Scientist: The target is a Tim44-like domain-containing protein from Burkholderiaceae: MKNDKRTDSFLTFARTSFLLMQRLWDAGDMEQIRKLVSARLQSRLERDLAARGDRINHTEVKRLDLELIPNSADEIGATVSVRFRGEMREDTDAAIERFEDIWHFLRIDNNEDGWQIDDIEIVI

The starting binder is a nanobody: QVQLQESGGGLVQAGGSLRLSCVASGRISTNEKRVWFRQAPGKERKFVAAIVGVKTKYAESVKGRFTISRDNAKNTVHLQMNSLKPEDTAVYYCHSRQIFSSKKYWGKGTQVTVSS

Co-folded model of the target and the binder:
Amino acid sequence: MKNDKRTDSFLTFARTSFLLMQRLWDAGDMEQIRKLVSARLQSRLERDLAARGDRINHTEVKRLDLELIPNSADEIGATVSVRFRGEMREDTDAAIERFEDIWHFLRIDNNEDGWQIDDIEIVI
Amino acid sequence: QVQLQESGGGLVQAGGSLRLSCVASGRISTNEKRVWFRQAPGKERKFVAAIVGVKTKYAESVKGRFTISRDNAKNTVHLQMNSLKPEDTAVYYCHSRQIFSSKKYWGKGTQVTVSS
């Protein structure tokens, strides 16, 4: 099925994006984060990072499973949503905590290929 | 830096009600998950209820009796506990998670004791 190969390729990209964003967030590297996210998500992340202060975080992702949301792609293919499920540990002393997020990716238009992270939702 | 403080615990007879509050200080993302856990003596912490935005989730053992709500103006999450039972006796902990959270914010807990 032709969708299976595109789905696997996108999920590989989404996995890489998640792990990169987590590393950049841990480092507080907003300059690099800005290159990966839309302007509206950037504004939210700048506020949240300022609230954290100058501290450097060390997060280990223990398990990460991805699922494409079945009706997430719109008819023109401009948006794709991915559910991330997993476990992570803060390196200082921790219980492994389960998490579930939905990330919304937006295609960069014009003559460039690529995706921005447009929104991140914490799943209840 | 986020600090969480619970209040509203106490001693109550079975069938009674209590309202817990969890106030957060510091900046909180609008996409923050606030969770109540409880821990009975000698037991592990157990999930009670969570809220993200307007969405809520409850442990099966408390559905219909407990209600979680959020007051964004005060950075406060409440847990209204009705029809309390002795098995609800525990220390109740407030927990906060934000996106990309590698920090686990926990309150110090508030004791709830339900006598029969």
């Amino acid at each position: 099925m032709k969708n299976d190969k595109r789905t696997d390729s996108f999920l590989t990209f989404a996995r890489t994006s998640f792990l990169l964003m987590q590393r950049l967030w841990d480092a507080g590297d907003m300059e690099q984060i800005r290159k990966l996210v839309s302007a509206r998500l950037q504004s939210r992340l700048e506020r949240d990072l300022a609230a954290r202060g100058d501290r450097i975080n060390h997060t280990e992702v223990k398990r990460l499973d991805l699922e494409l949301i079945p009706n997430s792609a719109d008819e023109i293919g401009a948006t794709v949503s991915v559910r991330f499920r997993g476990e992570m540990r803060e390196d200082t002393d921790a219980a492994i905590e389960r998490f579930e997020d939905i990330w919304h990716f937006l295609r960069i238009d014009n003559n460039e290929d690529g995706w921005q992270i447009d929104d991140i939702e914490i799943v209840i | 830096q986020v600090q969480l403080q619970e209040s509203g615990g106490g001693l109550v007879q079975a069938g009674g009600s209590l309202r817990l509050s969890c106030v957060a200080s510091g900046r909180i993302s609008t996409n923050e998950k606030r969770v109540w856990f409880r821990q009975a003596p000698g037991k592990e912490r157990k999930f009670v209820a969570a809220i993200v935005g307007v969405k809520t989730k409850y442990a099966e053992s408390v559905k219909g009796r407990f209600t979680i709500s959020r007051d964004n103006a005060k950075n406060t999450v409440h847990l209204q506990m009705n029809s309390l039972k002795p098995e609800d006796t525990a220390v109740y902990y407030c927990h906060s998670r934000q996106i990309f959270s590698s920090k686990k914010y926990w309150g110090k807990g508030t004791q709830v004791t339900v006598s029969s």

Where does it sit?

Colleague: Across a site of helices and strands. Binder F100 in CDR3 rests among target M21, W25, L45, W103 and I120. CDR1 reaches target D48 and A51, and CDR2 lies against the terminal I124. Numbering is sequential along each chain, not an antibody scheme. All structures and outcomes here are model predictions, not experimental findings.

Scientist: What does the mutation V52H do in CDR2?

Colleague: The modelled interface improves, and this becomes the parent, the design to beat. Valine lay against target I124, whereas histidine meets I122. The pose also shifts, with binder N31 trading its hydrogen bond to the target I120 backbone for bonds to R44. The benefit may come from that rearrangement as much as from the ring itself.

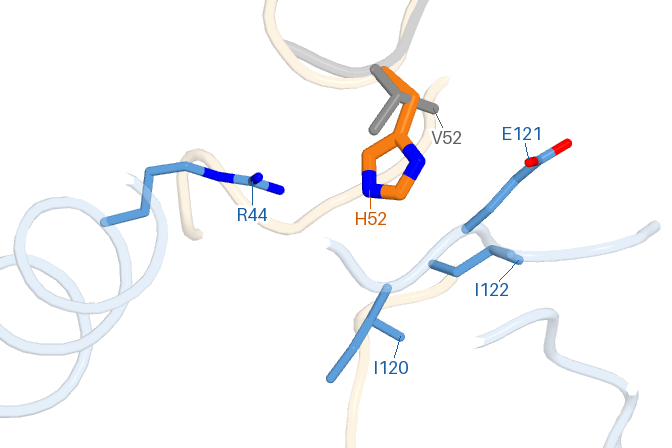
V52H near target R44, I120, E121 and I122, with the old binder laid onto the new pose, the old side chain gray, the new one orange and target residues blue. The close-ups each come from a single predicted structure, whose polar contacts are dashed; the text goes by what most predictions agree on, which may be fewer bonds.

Scientist: And Q98E, in CDR3?

Colleague: The ranking is essentially unchanged, so the parent stays. Glutamine and glutamate both only graze target I122, which probably leaves the added charge little to act on.

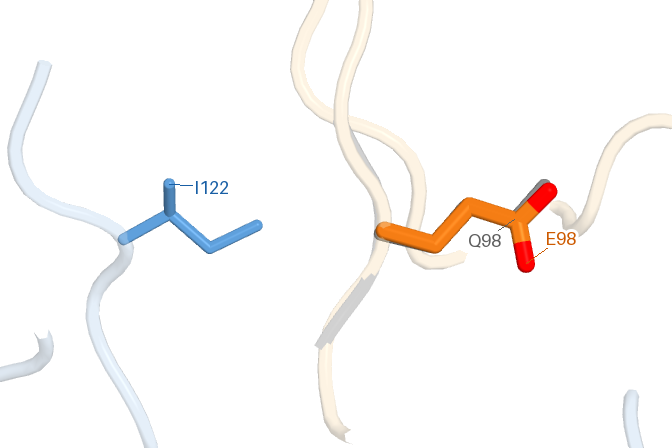
Q98E beside target I122.

Scientist: How about N31Q with V35R, both in CDR1?

Colleague: The pair ranks level with the parent and is not kept. Binder N31 hydrogen-bonded to target R44 and D48, while the longer glutamine merely leans on R44. Arginine retains valine's contact with target I124 and adds a hydrogen bond to the V123 backbone. Gain and loss may cancel.

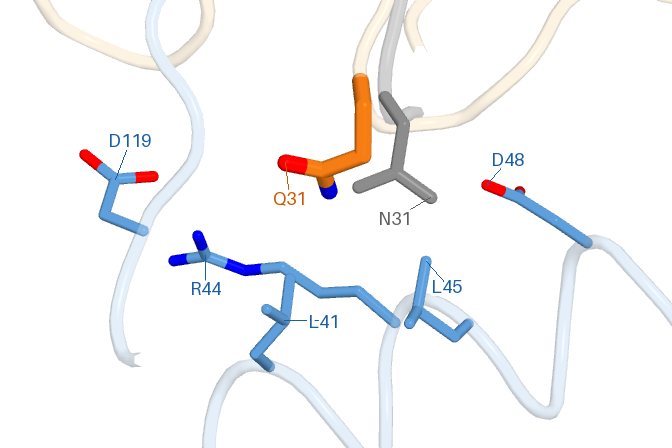
N31Q with target L41, R44, L45, D48 and D119.

Scientist: What happens with N31R and H52P?

Colleague: They are predicted to destabilize the complex severely. Arginine forms a salt bridge with target D119, but gives up asparagine's bonds and puts positive charge beside target R44. Proline loses histidine's contact with target I122, and binder K55 loses its own bridge to D119. Charge repulsion and a loosened CDR2 are both plausible causes.

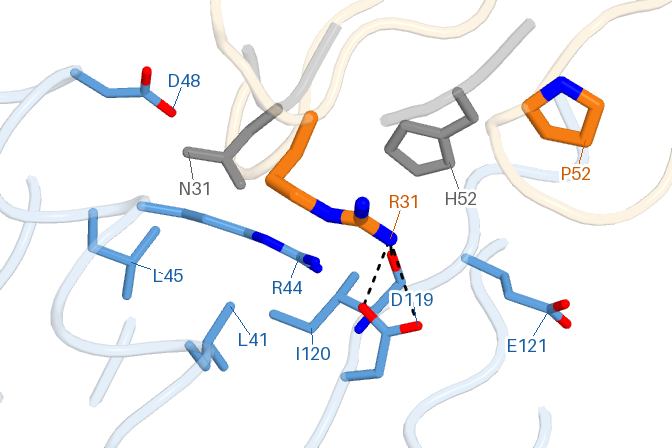
N31R and H52P with target R44, D48, D119, I120 and E121.

Scientist: What about N31D, together with S102K in CDR3?

Colleague: Again the design ranks far worse. Aspartate swaps asparagine's hydrogen bonds for a salt bridge to target R44. Lysine keeps serine's contacts with target M88 and E90, leaves E97 for F99, and pairs with D101. Meanwhile, binder T30, K55 and R97 lose polar contacts. New salt bridges may not repay the disturbance around them.

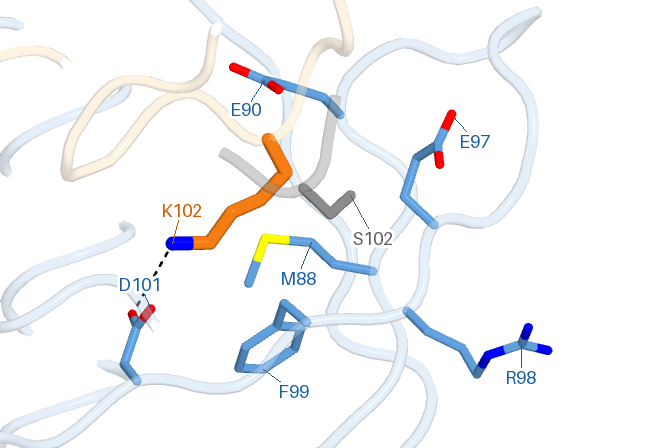
S102K with target M88, E90, E97, F99 and D101.

Scientist: The next round has H95I and I99V in CDR3. How does it fare?

Colleague: The modelled interface holds steady, and the parent is retained. Histidine rested on target I124, which isoleucine hardly reaches. Valine at 99 still sits against target I120 and I122, so a slightly smaller hydrophobic side chain seems adequate there.

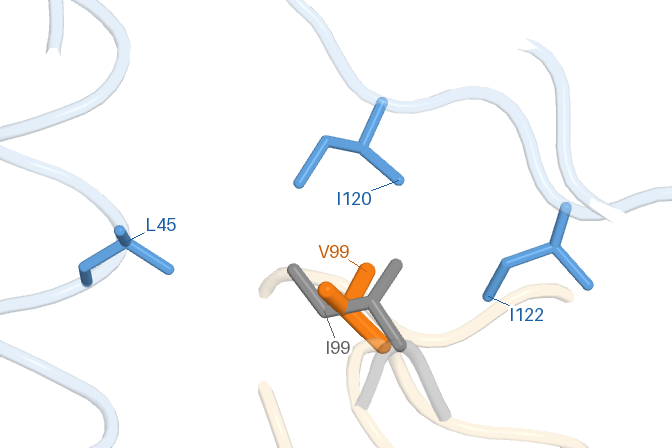
I99V with target L45, I120 and I122.

Scientist: And R27K in CDR1 with S101D in CDR3?

Colleague: This pair is predicted to impair binding. Lysine escapes arginine's closeness to the like-charged target R55 and hydrogen-bonds to the A51 backbone. But binder S101 hydrogen-bonded to target E90, and aspartate replaces that bond with negative charge facing negative charge. That looks the likelier cause, though neither mutation appears alone.

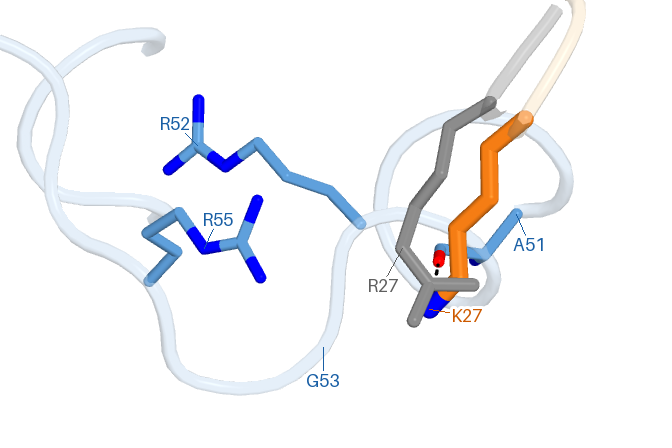
R27K with target A51, R52, G53 and R55.

Scientist: What do S101V and S102N do?

Colleague: The design ranks far worse. It has no reliable predicted pose, so there are no new contacts to read. In the parent, both serines hydrogen-bond to target E90, and S102 also lies against M88 and E97. Valine lacks the hydroxyl of S101, but the contacts cannot say which mutation matters.

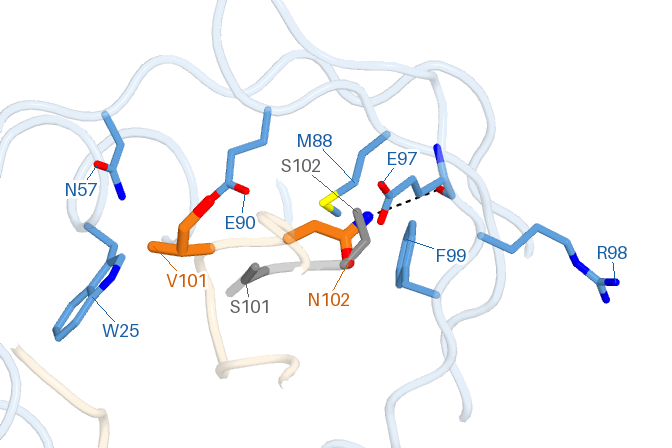
S101V and S102N with target W25, M88, E90, E97 and F99.

Scientist: What about K33L by itself, in CDR1?

Colleague: The modelled interface deteriorates. Leucine preserves the packing against target I122 and I124 but cannot make lysine's hydrogen bond to the I122 backbone. Binder T30 and N31 also lose their bonds to target D48. Lysine seems to do two jobs, packing with its carbon chain and anchoring the loop with its amine.

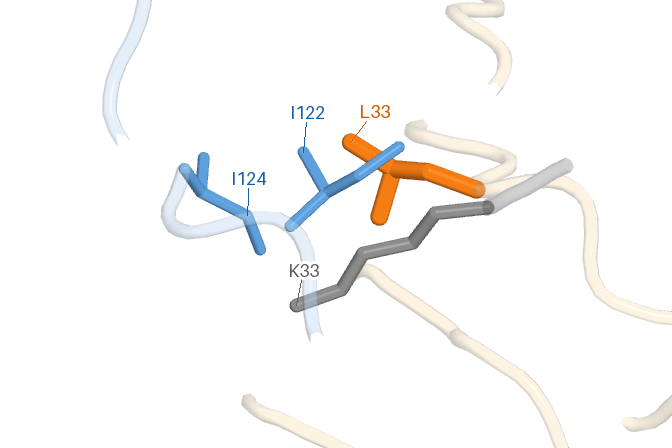
K33L with target I122 and I124.

Scientist: How do H52Q and K55R fare in CDR2?

Colleague: They are predicted to stabilize the complex greatly, giving a new parent that carries both. Where histidine only rested on target I122, glutamine hydrogen-bonds to the backbone of I120 and I122. Lysine bridged to target D119, while arginine engages both D119 and E121 and hydrogen-bonds to H104. An amide suits exposed strand backbone, and arginine's broad tip can span neighboring acids, so both may contribute.

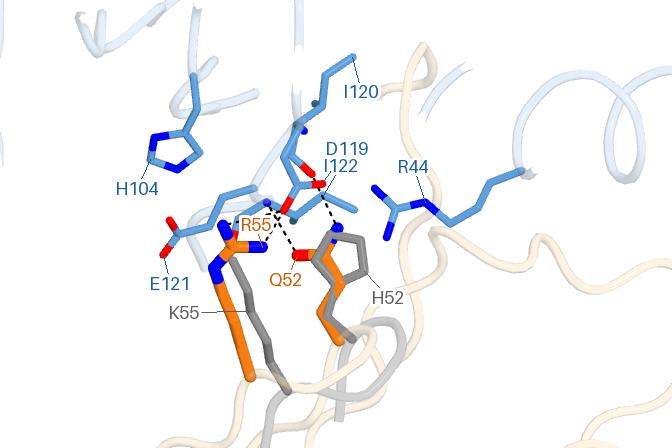
H52Q and K55R with target H104, D119, I120, E121 and I122.

Scientist: What follows from T30V in CDR1 and F100Y in CDR3?

Colleague: The modelled interface deteriorates sharply. Valine keeps threonine's backbone bond to target D48, but loses the other hydrogen bonds to D48 and R44. Tyrosine keeps phenylalanine's neighbors, including target M21, W25 and W103, yet brings a hydroxyl into that hydrophobic pocket with no evident partner. Either could be costly.

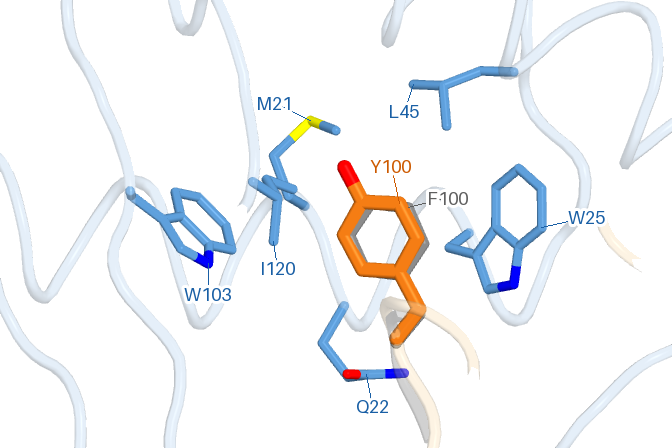
F100Y with target M21, Q22, W25, L45, W103 and I120.

Scientist: And S102Q with K103N, in CDR3?

Colleague: That ranks far below the parent. Glutamine still lies against target M88 and E97, but serine's backbone hydrogen bond to E90 is gone. Asparagine bonds to target E90 while surrendering lysine's salt bridge to D91. Losing a positive charge on this acidic patch may hurt, though the contacts hardly explain so large a drop.

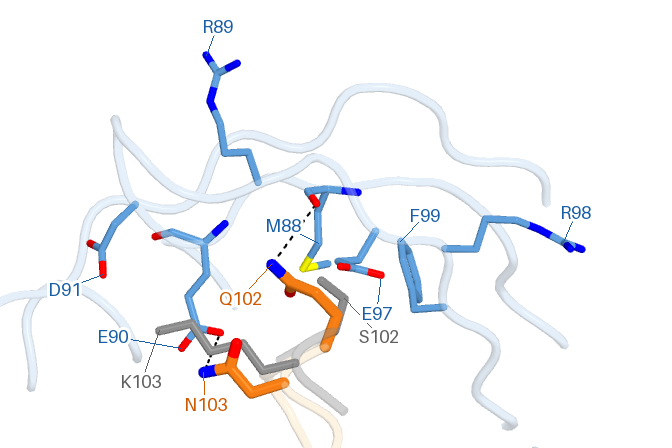
S102Q and K103N with target M88, E90, D91 and E97.

Scientist: What about F100L and S102P in the same loop?

Colleague: The pair is predicted to improve binding, and both pass into the new parent. Leucine keeps phenylalanine's pocket contacts except target L45. Proline lies against target M88, E90 and E97, without serine's backbone bond to E90. Since glutamine also lost that bond, its loss alone is unlikely to explain the previous round. Proline may stiffen the loop in a useful shape, but the credit cannot be divided.

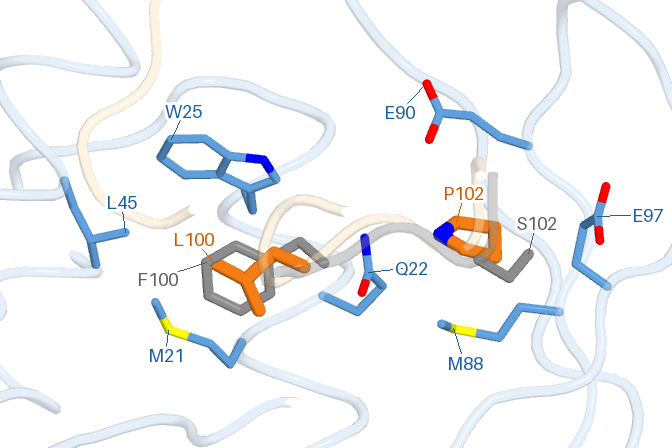
F100L and S102P with target M21, W25, L45, M88, E90 and E97.

Scientist: How does N31Y with L100E turn out?

Colleague: It is predicted to impair binding badly. Tyrosine drops asparagine's bond to target D48, though it reaches L41 and I120 and hydrogen-bonds to R44 and D119. Glutamate retains only W25 of leucine's pocket contacts and sits near the negative target D48. Putting charge where a hydrophobic anchor was is the likelier problem.

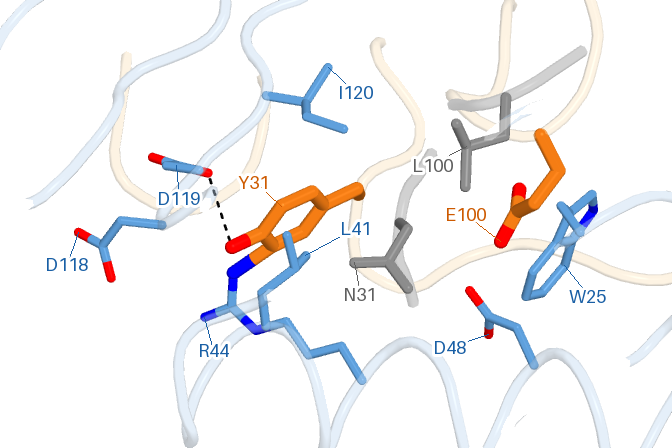
N31Y and L100E with target W25, L41, R44, D48, D119 and I120.

Scientist: And T30S with N31S?

Colleague: There is no real change in rank, and the parent stands. Binder T30 and N31 both hydrogen-bonded to target D48, whereas the serines only brush the target. Those bonds appear dispensable here, which cautions against blaming earlier declines on their loss alone.

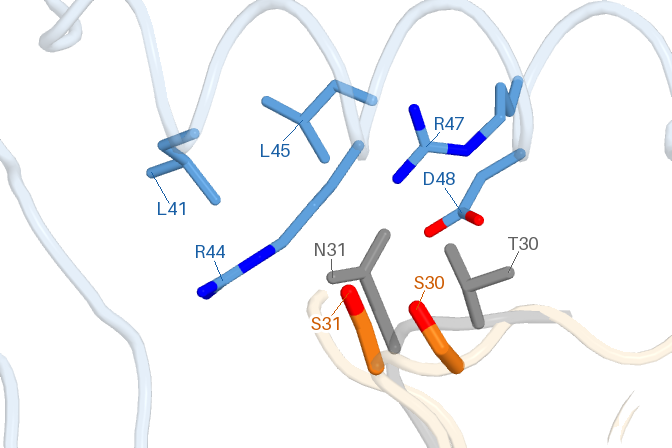
T30S and N31S with target R44, R47 and D48.

Scientist: What do Q52I and R55H do in CDR2?

Colleague: They are predicted to destabilize the complex. Neither new residue keeps a stable contact. Isoleucine cannot make glutamine's hydrogen bonds to the target I120 and I122 backbone, and the shorter, mostly neutral histidine loses arginine's bridges to D119 and E121. This supports the value of the pair without separating them.

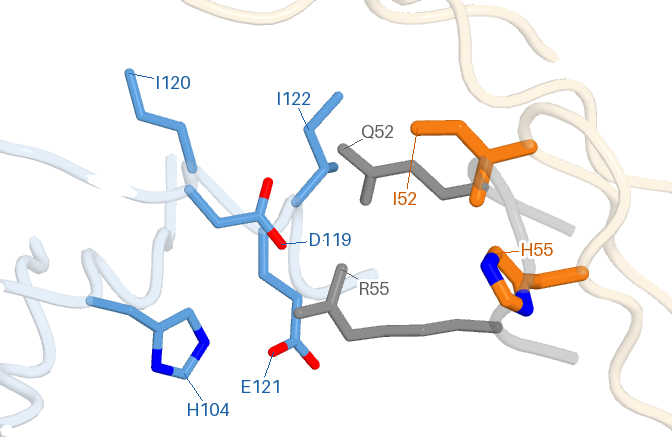
Q52I and R55H with target H104, D119, I120, E121 and I122.

Scientist: Which design comes out best overall?

Colleague: The one carrying V52Q, by way of histidine, plus K55R, F100L and S102P. It ranks far better than the start, with a confidently predicted interface: QVQLQESGGGLVQAGGSLRLSCVASGRISTNEKRVWFRQAPGKERKFVAAIQGVRTKYAESVKGRFTISRDNAKNTVHLQMNSLKPEDTAVYYCHSRQILSPKKYWGKGTQVTVSS

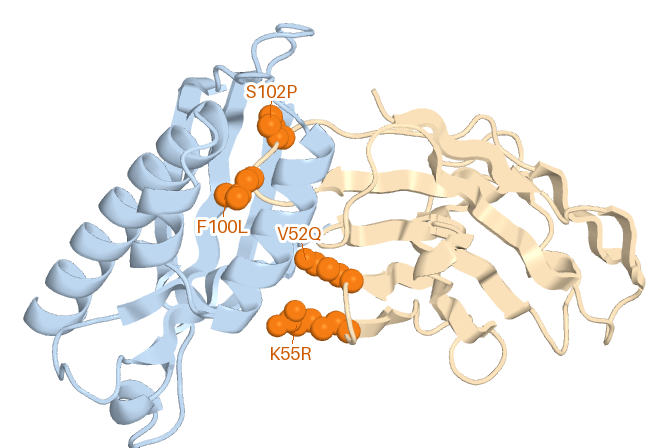
The final complex, with the target pale blue, the binder pale orange and side chains that differ from the start as orange spheres.

Scientist: So what does this target want from a binder?

Colleague: The predictions favor a hydrophobic anchor at binder 100, such as leucine, among target M21, W25, W103 and I120, with isoleucine or valine beside it at 99. Along target D119 to I122, they favor binder K33 and Q52 for hydrogen bonds to the backbone, and R55 for the acidic side chains. Toward target M88, E90 and E97, they favor binder S101, a compact P102 and lysine at 103. Small polar residues suffice at binder 30 and 31.

They disfavor leucine at binder 33. With less certainty, because these mutations came in pairs, they disfavor a hydroxyl or charge at 100, an acid at 101, longer polar side chains at 102, charge or a bulky ring at 31, and losing the polar contacts at 52 and 55.